The target was ferredoxin from Archaea.

Target sequence: MAKYKVEINPRENCISDMVCVSICPDVFEMSPEDNKSQIVEKYRADKANIAVGIVPEDLKSCVEDAAAACPVQIIHVTKAE

Starting antibody Fv, numbered sequentially along each chain: VH: QVQLQESGPGLVKPSETLSLTCTVSGFSISNYLLHWVRQAPGKGLEWLGVITPNGITWYNTPFTSRLTISVDTSKNQFSLKLSSVTAADTAVYYCARSLFGYLDHWGQGTLVTVSS VL: EIVLTQSPDFQSVTPKEKVTITCRASQSVYKVLHWYQQKPDQSPKLLIKHASELVSGIPSRFSGSGSGTDFTLTINSLEAEDAATYYCQQNLNYPYTFGQGTKLEIK

Predicted complex (target, then binder):
Amino acid sequence: MAKYKVEINPRENCISDMVCVSICPDVFEMSPEDNKSQIVEKYRADKANIAVGIVPEDLKSCVEDAAAACPVQIIHVTKAE
Amino acid sequence: QVQLQESGPGLVKPSETLSLTCTVSGFSISNYLLHWVRQAPGKGLEWLGVITPNGITWYNTPFTSRLTISVDTSKNQFSLKLSSVTAADTAVYYCARSLFGYLDHWGQGTLVTVSS
Amino acid sequence: EIVLTQSPDFQSVTPKEKVTITCRASQSVYKVLHWYQQKPDQSPKLLIKHASELVSGIPSRFSGSGSGTDFTLTINSLEAEDAATYYCQQNLNYPYTFGQGTKLEIK
């Protein structure tokens, strides 16, 4: 039912420590292009936009845990409308 | 090939500043996090801090007032300054790099002794 | 700060035996835990990344397992060259922390 928007912004600030991927691998992966975090294709709202995803409620806690652990605080989770 | 090499004085007087340089080769420091780790004689590894290519630092809690890590990308070097040293700061000091959270390459280490 | 506690601190071992070293984290680190080997008078060397991923060039007798708070490094058939001190390390939170180390000696 409820869905959540997950945004990596500003993505250029990612320090490539894999913390968010380790916490929530269903949603986050490391880009082979620049070794920065990106949203897995399955959850991208726009496949070309690697920084924004929409996830179901059962992934809410894992994306929120990733956001809380991010050392540069670039992961933002909001309720989708 | 990837190499990191620590350099600096091996003897430092109490209350003075310990200063070390890590010179790297075989990789661009702009692509990695750069760490300092130390090991007191006969003891375990102690993480001191890290610097990003953009100059953002994180220091281990006991060292936040005494430790400065800096980077000079034009020289492929990064450095450590630890102020107000005591005998407790006697250790082998290692520089290391990371990508993805683990320290995949380490320097050979340099012993720094704090003594009068 | 996340405390990593290794067990045992020290173990005397016979070649060809299976050796198990544990690392317990004071809170969940998910799989954000790595293992290092340090031989006498040498720098540490990365063995296992992210709990269970064997680093290229490391012998297959080494393996890692676990997630959350309880992690294990296994050496499946110990060789004499494996005499060293082993450390776990987490990077879930700053500061990064190491376990206190486990020293293995050969009988």

Nothing was measured in a laboratory: every structure and effect described here was a computed prediction.

The first step, G to V at heavy-chain position 101 in CDR-H3, was predicted to be strongly unfavorable for binding. The glycine had only brushed target D17, and with valine in its place the antibody could not be positioned reliably on the target. Glycine takes little room and allows backbone angles that a β-branched residue resists, so valine may have crowded the target loop or distorted CDR-H3. The starting design remained the incumbent, the best design so far and the basis for the next edit.

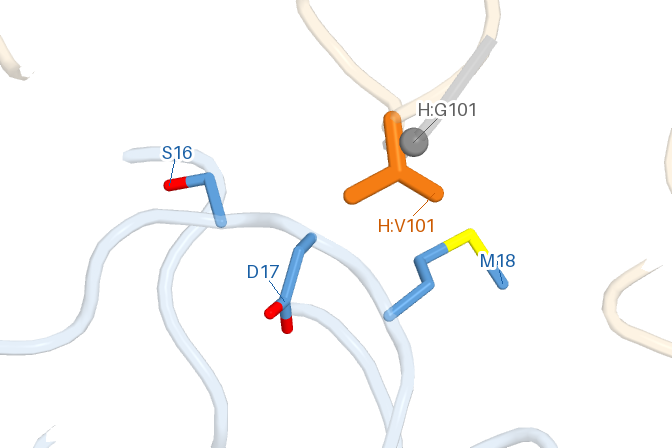
Heavy-chain G to V at position 101, laid onto the earlier design's pose, with the old residue in gray, the new one in orange and target S16, D17 and M18 in blue. Here and below, any dashes link polar atoms that lie close in one sampled model; only those that persist from model to model count as bonds in the text.

Under V to L at light-chain position 32 in CDR-L1, the predicted affinity moved upward. Valine had scarcely reached target S22, whereas leucine packed against both V19 and S22 in a helical part of the target. Leucine is longer by one carbon and still nonpolar, so it probably filled space that valine had left open. The gain came even though heavy-chain W58 lost its contact with target I15. This variant became the incumbent.

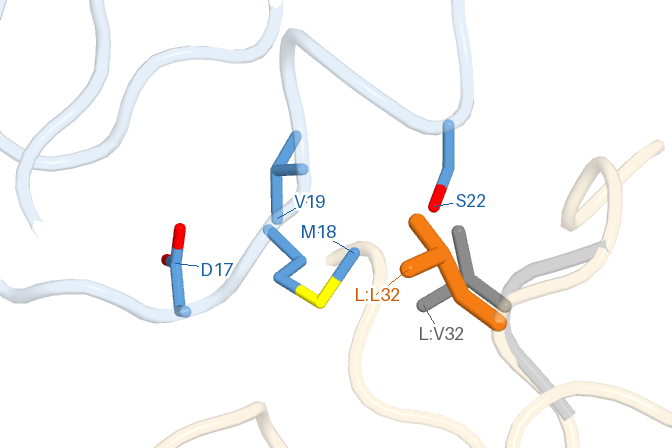
Light-chain V to L at position 32, with target D17, M18, V19 and S22.

Modeling suggested that L to W at light-chain position 92 in CDR-L3 greatly loosened binding relative to the incumbent. Leucine had rested against the helical target residue I23, a natural pairing of aliphatic side chains. The tryptophan variant yielded no dependable binding arrangement. Since both residues are hydrophobic, the size and rigid shape of the indole ring were the likelier difficulty. Leucine was kept.

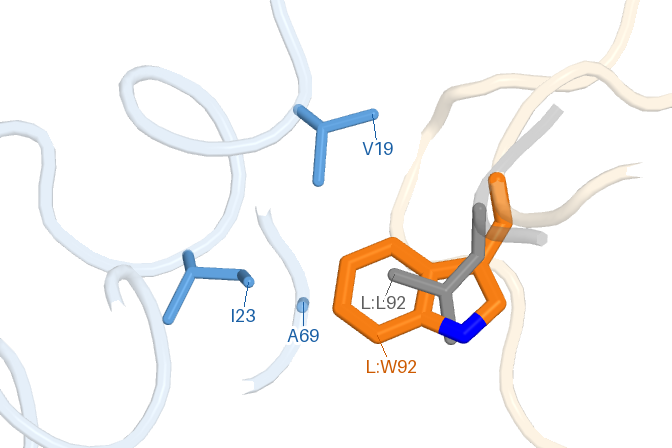
Light-chain L to W at position 92, with target V19, I23 and A69.

The edit I to Q at heavy-chain position 56 in CDR-H2 was computed to be favorable. Isoleucine had made no consistent contact with the target. Glutamine grazed target V72, and nearby heavy-chain W58 regained its packing against target I15. A polar side chain may have suited this position at the rim of the interface, or helped the tryptophan settle, since its own light contact hardly explained the gain. The edit was carried forward alongside light-chain L32.

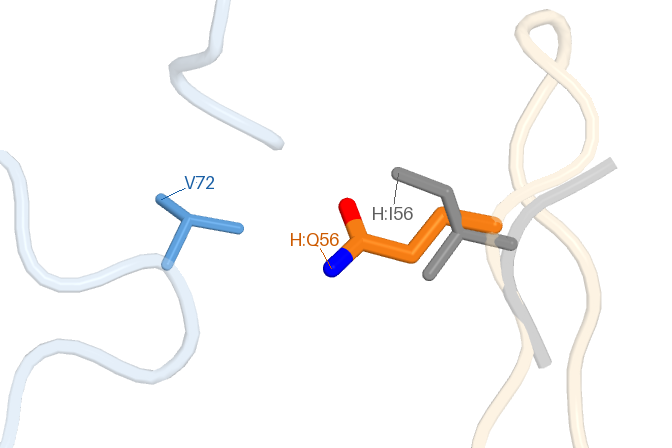
Heavy-chain I to Q at position 56, with target V72.

Under P to H at heavy-chain position 53, also in CDR-H2, the predicted affinity hardly moved. Neither proline nor histidine held a steady contact with the target. The two differ considerably in polarity and backbone freedom, so the position appeared to lie outside the working surface and to tolerate the exchange. The incumbent kept its proline.

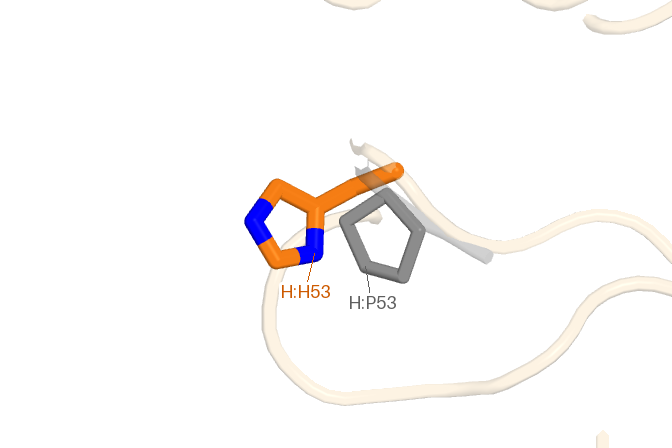
Heavy-chain P to H at position 53, with no target residue near enough to be drawn.

The prediction for L to Y at heavy-chain position 33 in CDR-H1 was much looser binding than the incumbent's. Leucine had packed against I15, a nonpolar residue in a target loop, but with tyrosine no trustworthy placement of the antibody emerged. A longer, flat side chain ending in a hydroxyl plausibly fitted poorly where a compact aliphatic one had sat. The edit was dropped.

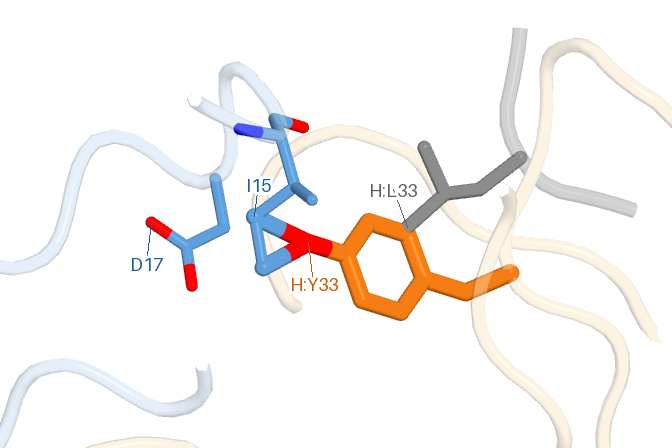
Heavy-chain L to Y at position 33, with target I15 and D17.

At light-chain position 32, L to F was predicted to be strongly unfavorable. Leucine had lain against target V19 and S22, while the phenylalanine variant had no well-defined bound position. Taken together, the three residues tried here suggested a narrow preference in size and shape: valine fell short, leucine reached the helix, and an aromatic ring was probably too bulky. Leucine stayed.

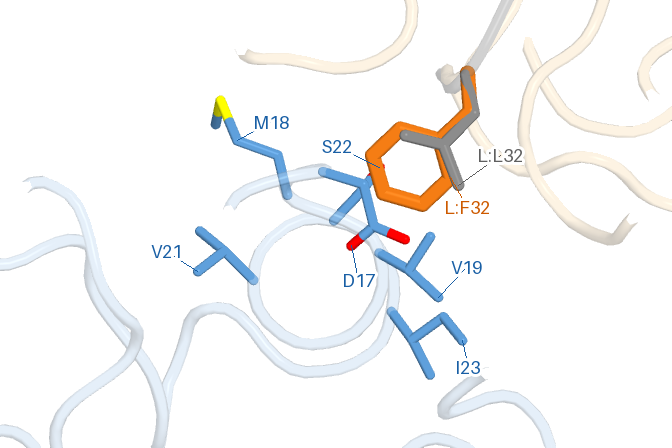
Light-chain L to F at position 32, laid onto the earlier design's pose, with target D17, M18, V19, V21, S22 and I23.

Under W to Y at heavy-chain position 58 in CDR-H2, the computed affinity moved sharply downward. Tryptophan had spanned the target loop residues I15, P71 and V72. Tyrosine gave up that packing and instead formed a hydrogen bond to the backbone of P71. Elsewhere, heavy-chain T52 came to rest on target I15 and heavy-chain L99 on target S16. These additions apparently could not replace the broad nonpolar cover of the indole, and tryptophan was retained.

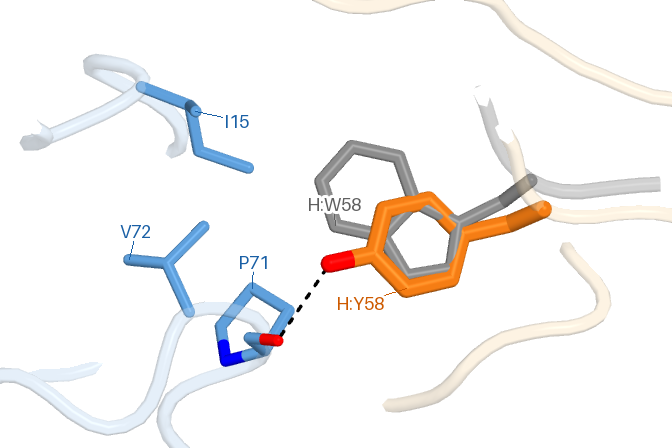
Heavy-chain W to Y at position 58, with target I15, P71 and V72.

Modeling indicated that Y to R at light-chain position 30 in CDR-L1 loosened binding greatly compared with the incumbent. The tyrosine had leaned on target I23, and with arginine the geometry of the complex became uncertain. Arginine has ample length, but its flexible chain and charged tip were probably a poor substitute for an aromatic face against isoleucine. The incumbent was unchanged.

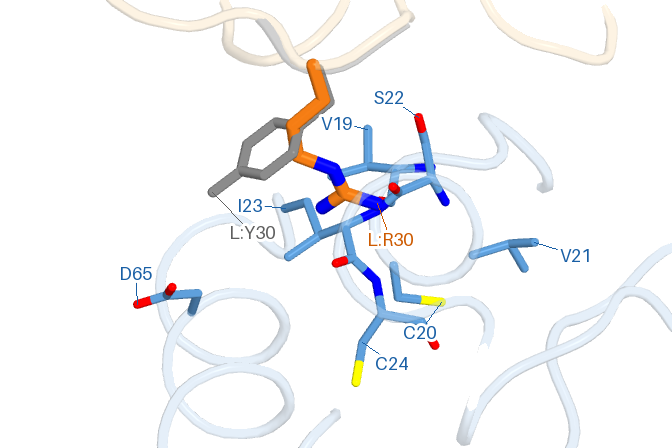
Light-chain Y to R at position 30, laid onto the earlier design's pose, with target V19 through C24 and D65.

At the same light-chain position 30, Y to S was computed to be strongly unfavorable. Again, a design in which tyrosine packed against target I23 gave way to one that could not be placed with confidence. Serine retained a hydroxyl but had little surface to bury. Because both a long, charged residue and a small, polar one fared badly, loss of the ring was the simplest shared explanation. Tyrosine was kept.

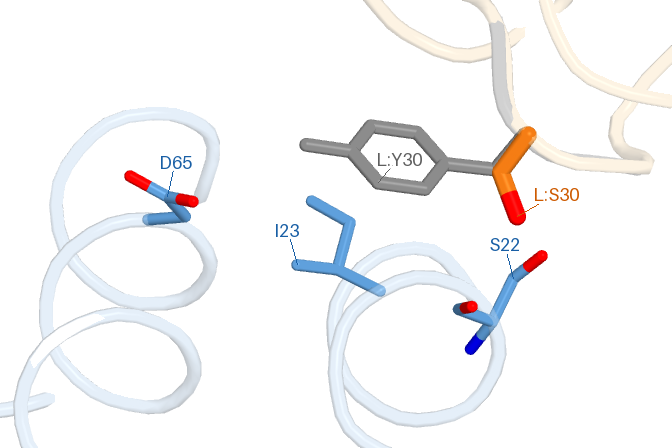
Light-chain Y to S at position 30, laid onto the earlier design's pose, with target S22, I23 and D65.

Under T to D at heavy-chain position 52 in CDR-H2, the expected affinity moved downward. Threonine had made only glancing contact with target I15. Aspartate packed against it, and heavy-chain L99 gained a contact with target S16. Closer contact was thus no guarantee of improvement. A carboxylate pressed against a hydrocarbon side chain sheds water without gaining a polar partner, which may have been the cost here. The edit was not adopted.

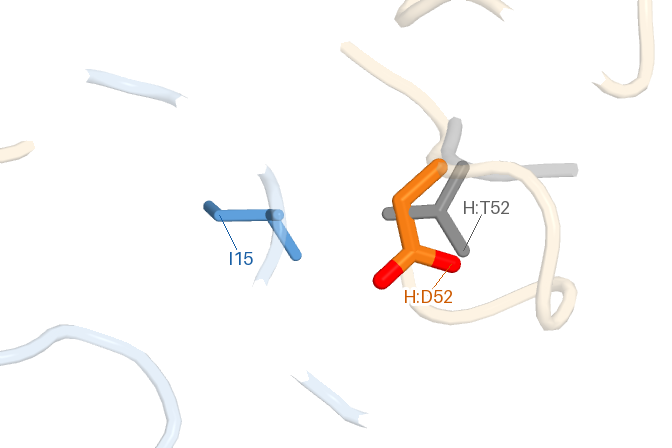
Heavy-chain T to D at position 52, with target I15.

The modeled complex suggested that N to S at light-chain position 91 in CDR-L3 left binding about the same as the incumbent's. Asparagine had formed a hydrogen bond to the backbone of target D17. The shorter serine lost that bond and just skimmed target V19, while heavy-chain L99 picked up packing against target S16. Either the hydrogen bond contributed little or the new contacts offset its loss. With no clear gain, asparagine remained.

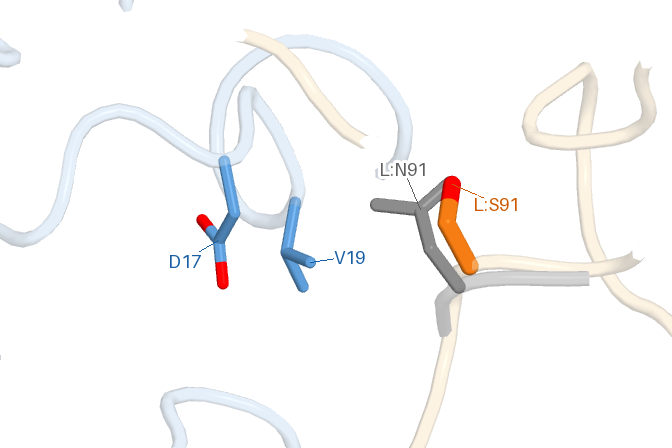
Light-chain N to S at position 91, with target D17 and V19.

The edit Y to W at light-chain position 96 in CDR-L3 was predicted to be favorable. Tyrosine had lightly touched target D17, and tryptophan made no persistent target contact, so the contacts did not explain the result. This position commonly lies where the light and heavy chains meet, and a larger ring might have steadied the neighboring loops, but that was conjecture. The variant became the incumbent, retaining light-chain L32 and heavy-chain Q56.

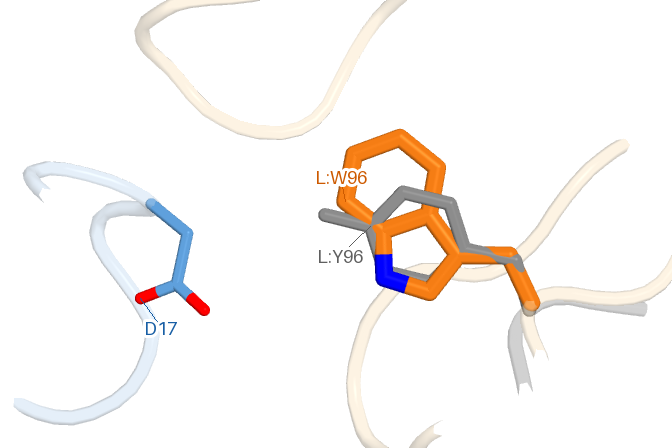
Light-chain Y to W at position 96, with target D17.

Under F to D at heavy-chain position 100 in CDR-H3, the predicted affinity fell steeply. Phenylalanine had packed against target M18 in a loop and target M30 and N35 in strands. Aspartate still met M18, and it formed a hydrogen bond to N35 and a backbone-to-backbone hydrogen bond with target S16, but it no longer packed against M30. Methionine side chains pair well with aromatic rings, and the polar bonds probably could not repay the cost of replacing that ring with a charge. Phenylalanine was retained.

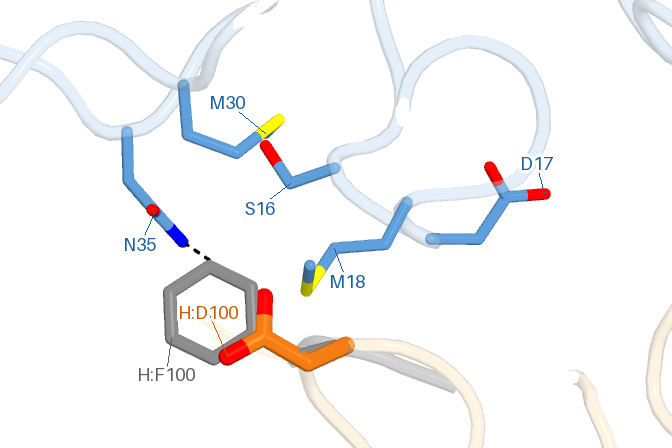
Heavy-chain F to D at position 100, with target S16, D17, M18, M30 and N35.

The modeled complex suggested that H to W at light-chain position 50 in CDR-L2 greatly loosened binding versus the incumbent. Both side chains packed against target M18, but with tryptophan a backbone hydrogen bond between light-chain K31 and target S22 disappeared. The larger ring may have preserved its own contact while pushing CDR-L1 away from the target helix. Histidine stayed.

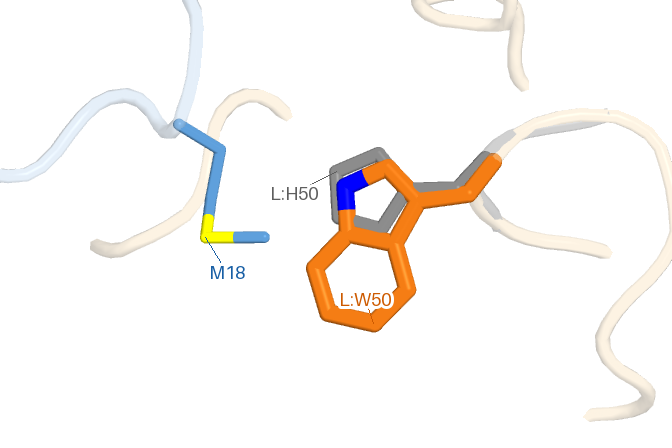
Light-chain H to W at position 50, with target M18.

The best design in the series combined V to L at light-chain position 32, I to Q at heavy-chain position 56 and Y to W at light-chain position 96. Its predicted binding ranked far above that of the starting design, although the modeled interface was only moderately confident.

Final design: VH: QVQLQESGPGLVKPSETLSLTCTVSGFSISNYLLHWVRQAPGKGLEWLGVITPNGQTWYNTPFTSRLTISVDTSKNQFSLKLSSVTAADTAVYYCARSLFGYLDHWGQGTLVTVSS VL: EIVLTQSPDFQSVTPKEKVTITCRASQSVYKLLHWYQQKPDQSPKLLIKHASELVSGIPSRFSGSGSGTDFTLTINSLEAEDAATYYCQQNLNYPWTFGQGTKLEIK

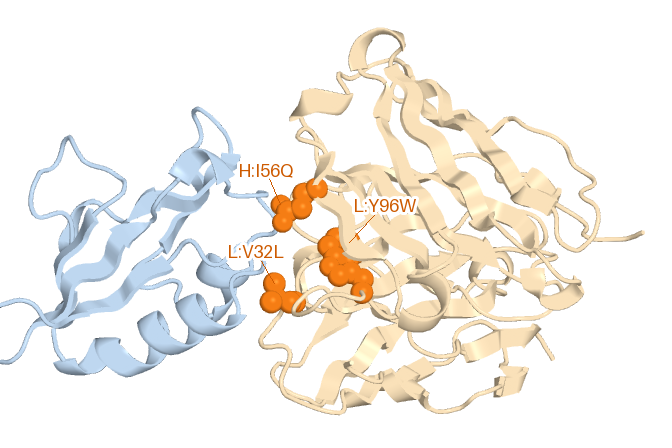
The whole final complex, with the target in pale blue, the binder in pale orange and the side chains that differ from the start as orange spheres.

Against this ferredoxin, the predictions favored closely fitted, largely nonpolar packing. On the heavy chain, they called for a compact aliphatic L33 against target I15, the broad ring of W58 across target I15, P71 and V72, and an aromatic F100 against target M18, M30 and N35. On the light chain, they favored an aromatic Y30 against target I23, a medium-sized L32 against target V19 and S22, and the modest ring of H50 against target M18. Light-chain Y94 packed against target I15 and P71, and light-chain K31 made its backbone hydrogen bond with target S22, though neither was varied. The hydrogen bond from light-chain N91 to target D17 appeared dispensable. Heavy-chain Q56 and light-chain W96 were preferred despite having little or no direct contact with the target.

The predictions argued against extra bulk at heavy-chain positions 33 and 101 and light-chain positions 50 and 92, and against going beyond leucine at light-chain position 32. They also disfavored aspartate beside the target's nonpolar residues, as at heavy-chain positions 52 and 100, and the loss of the ring at light-chain position 30. Where a well-fitted aromatic ring was traded for hydrogen bonds, the predictions favored the ring.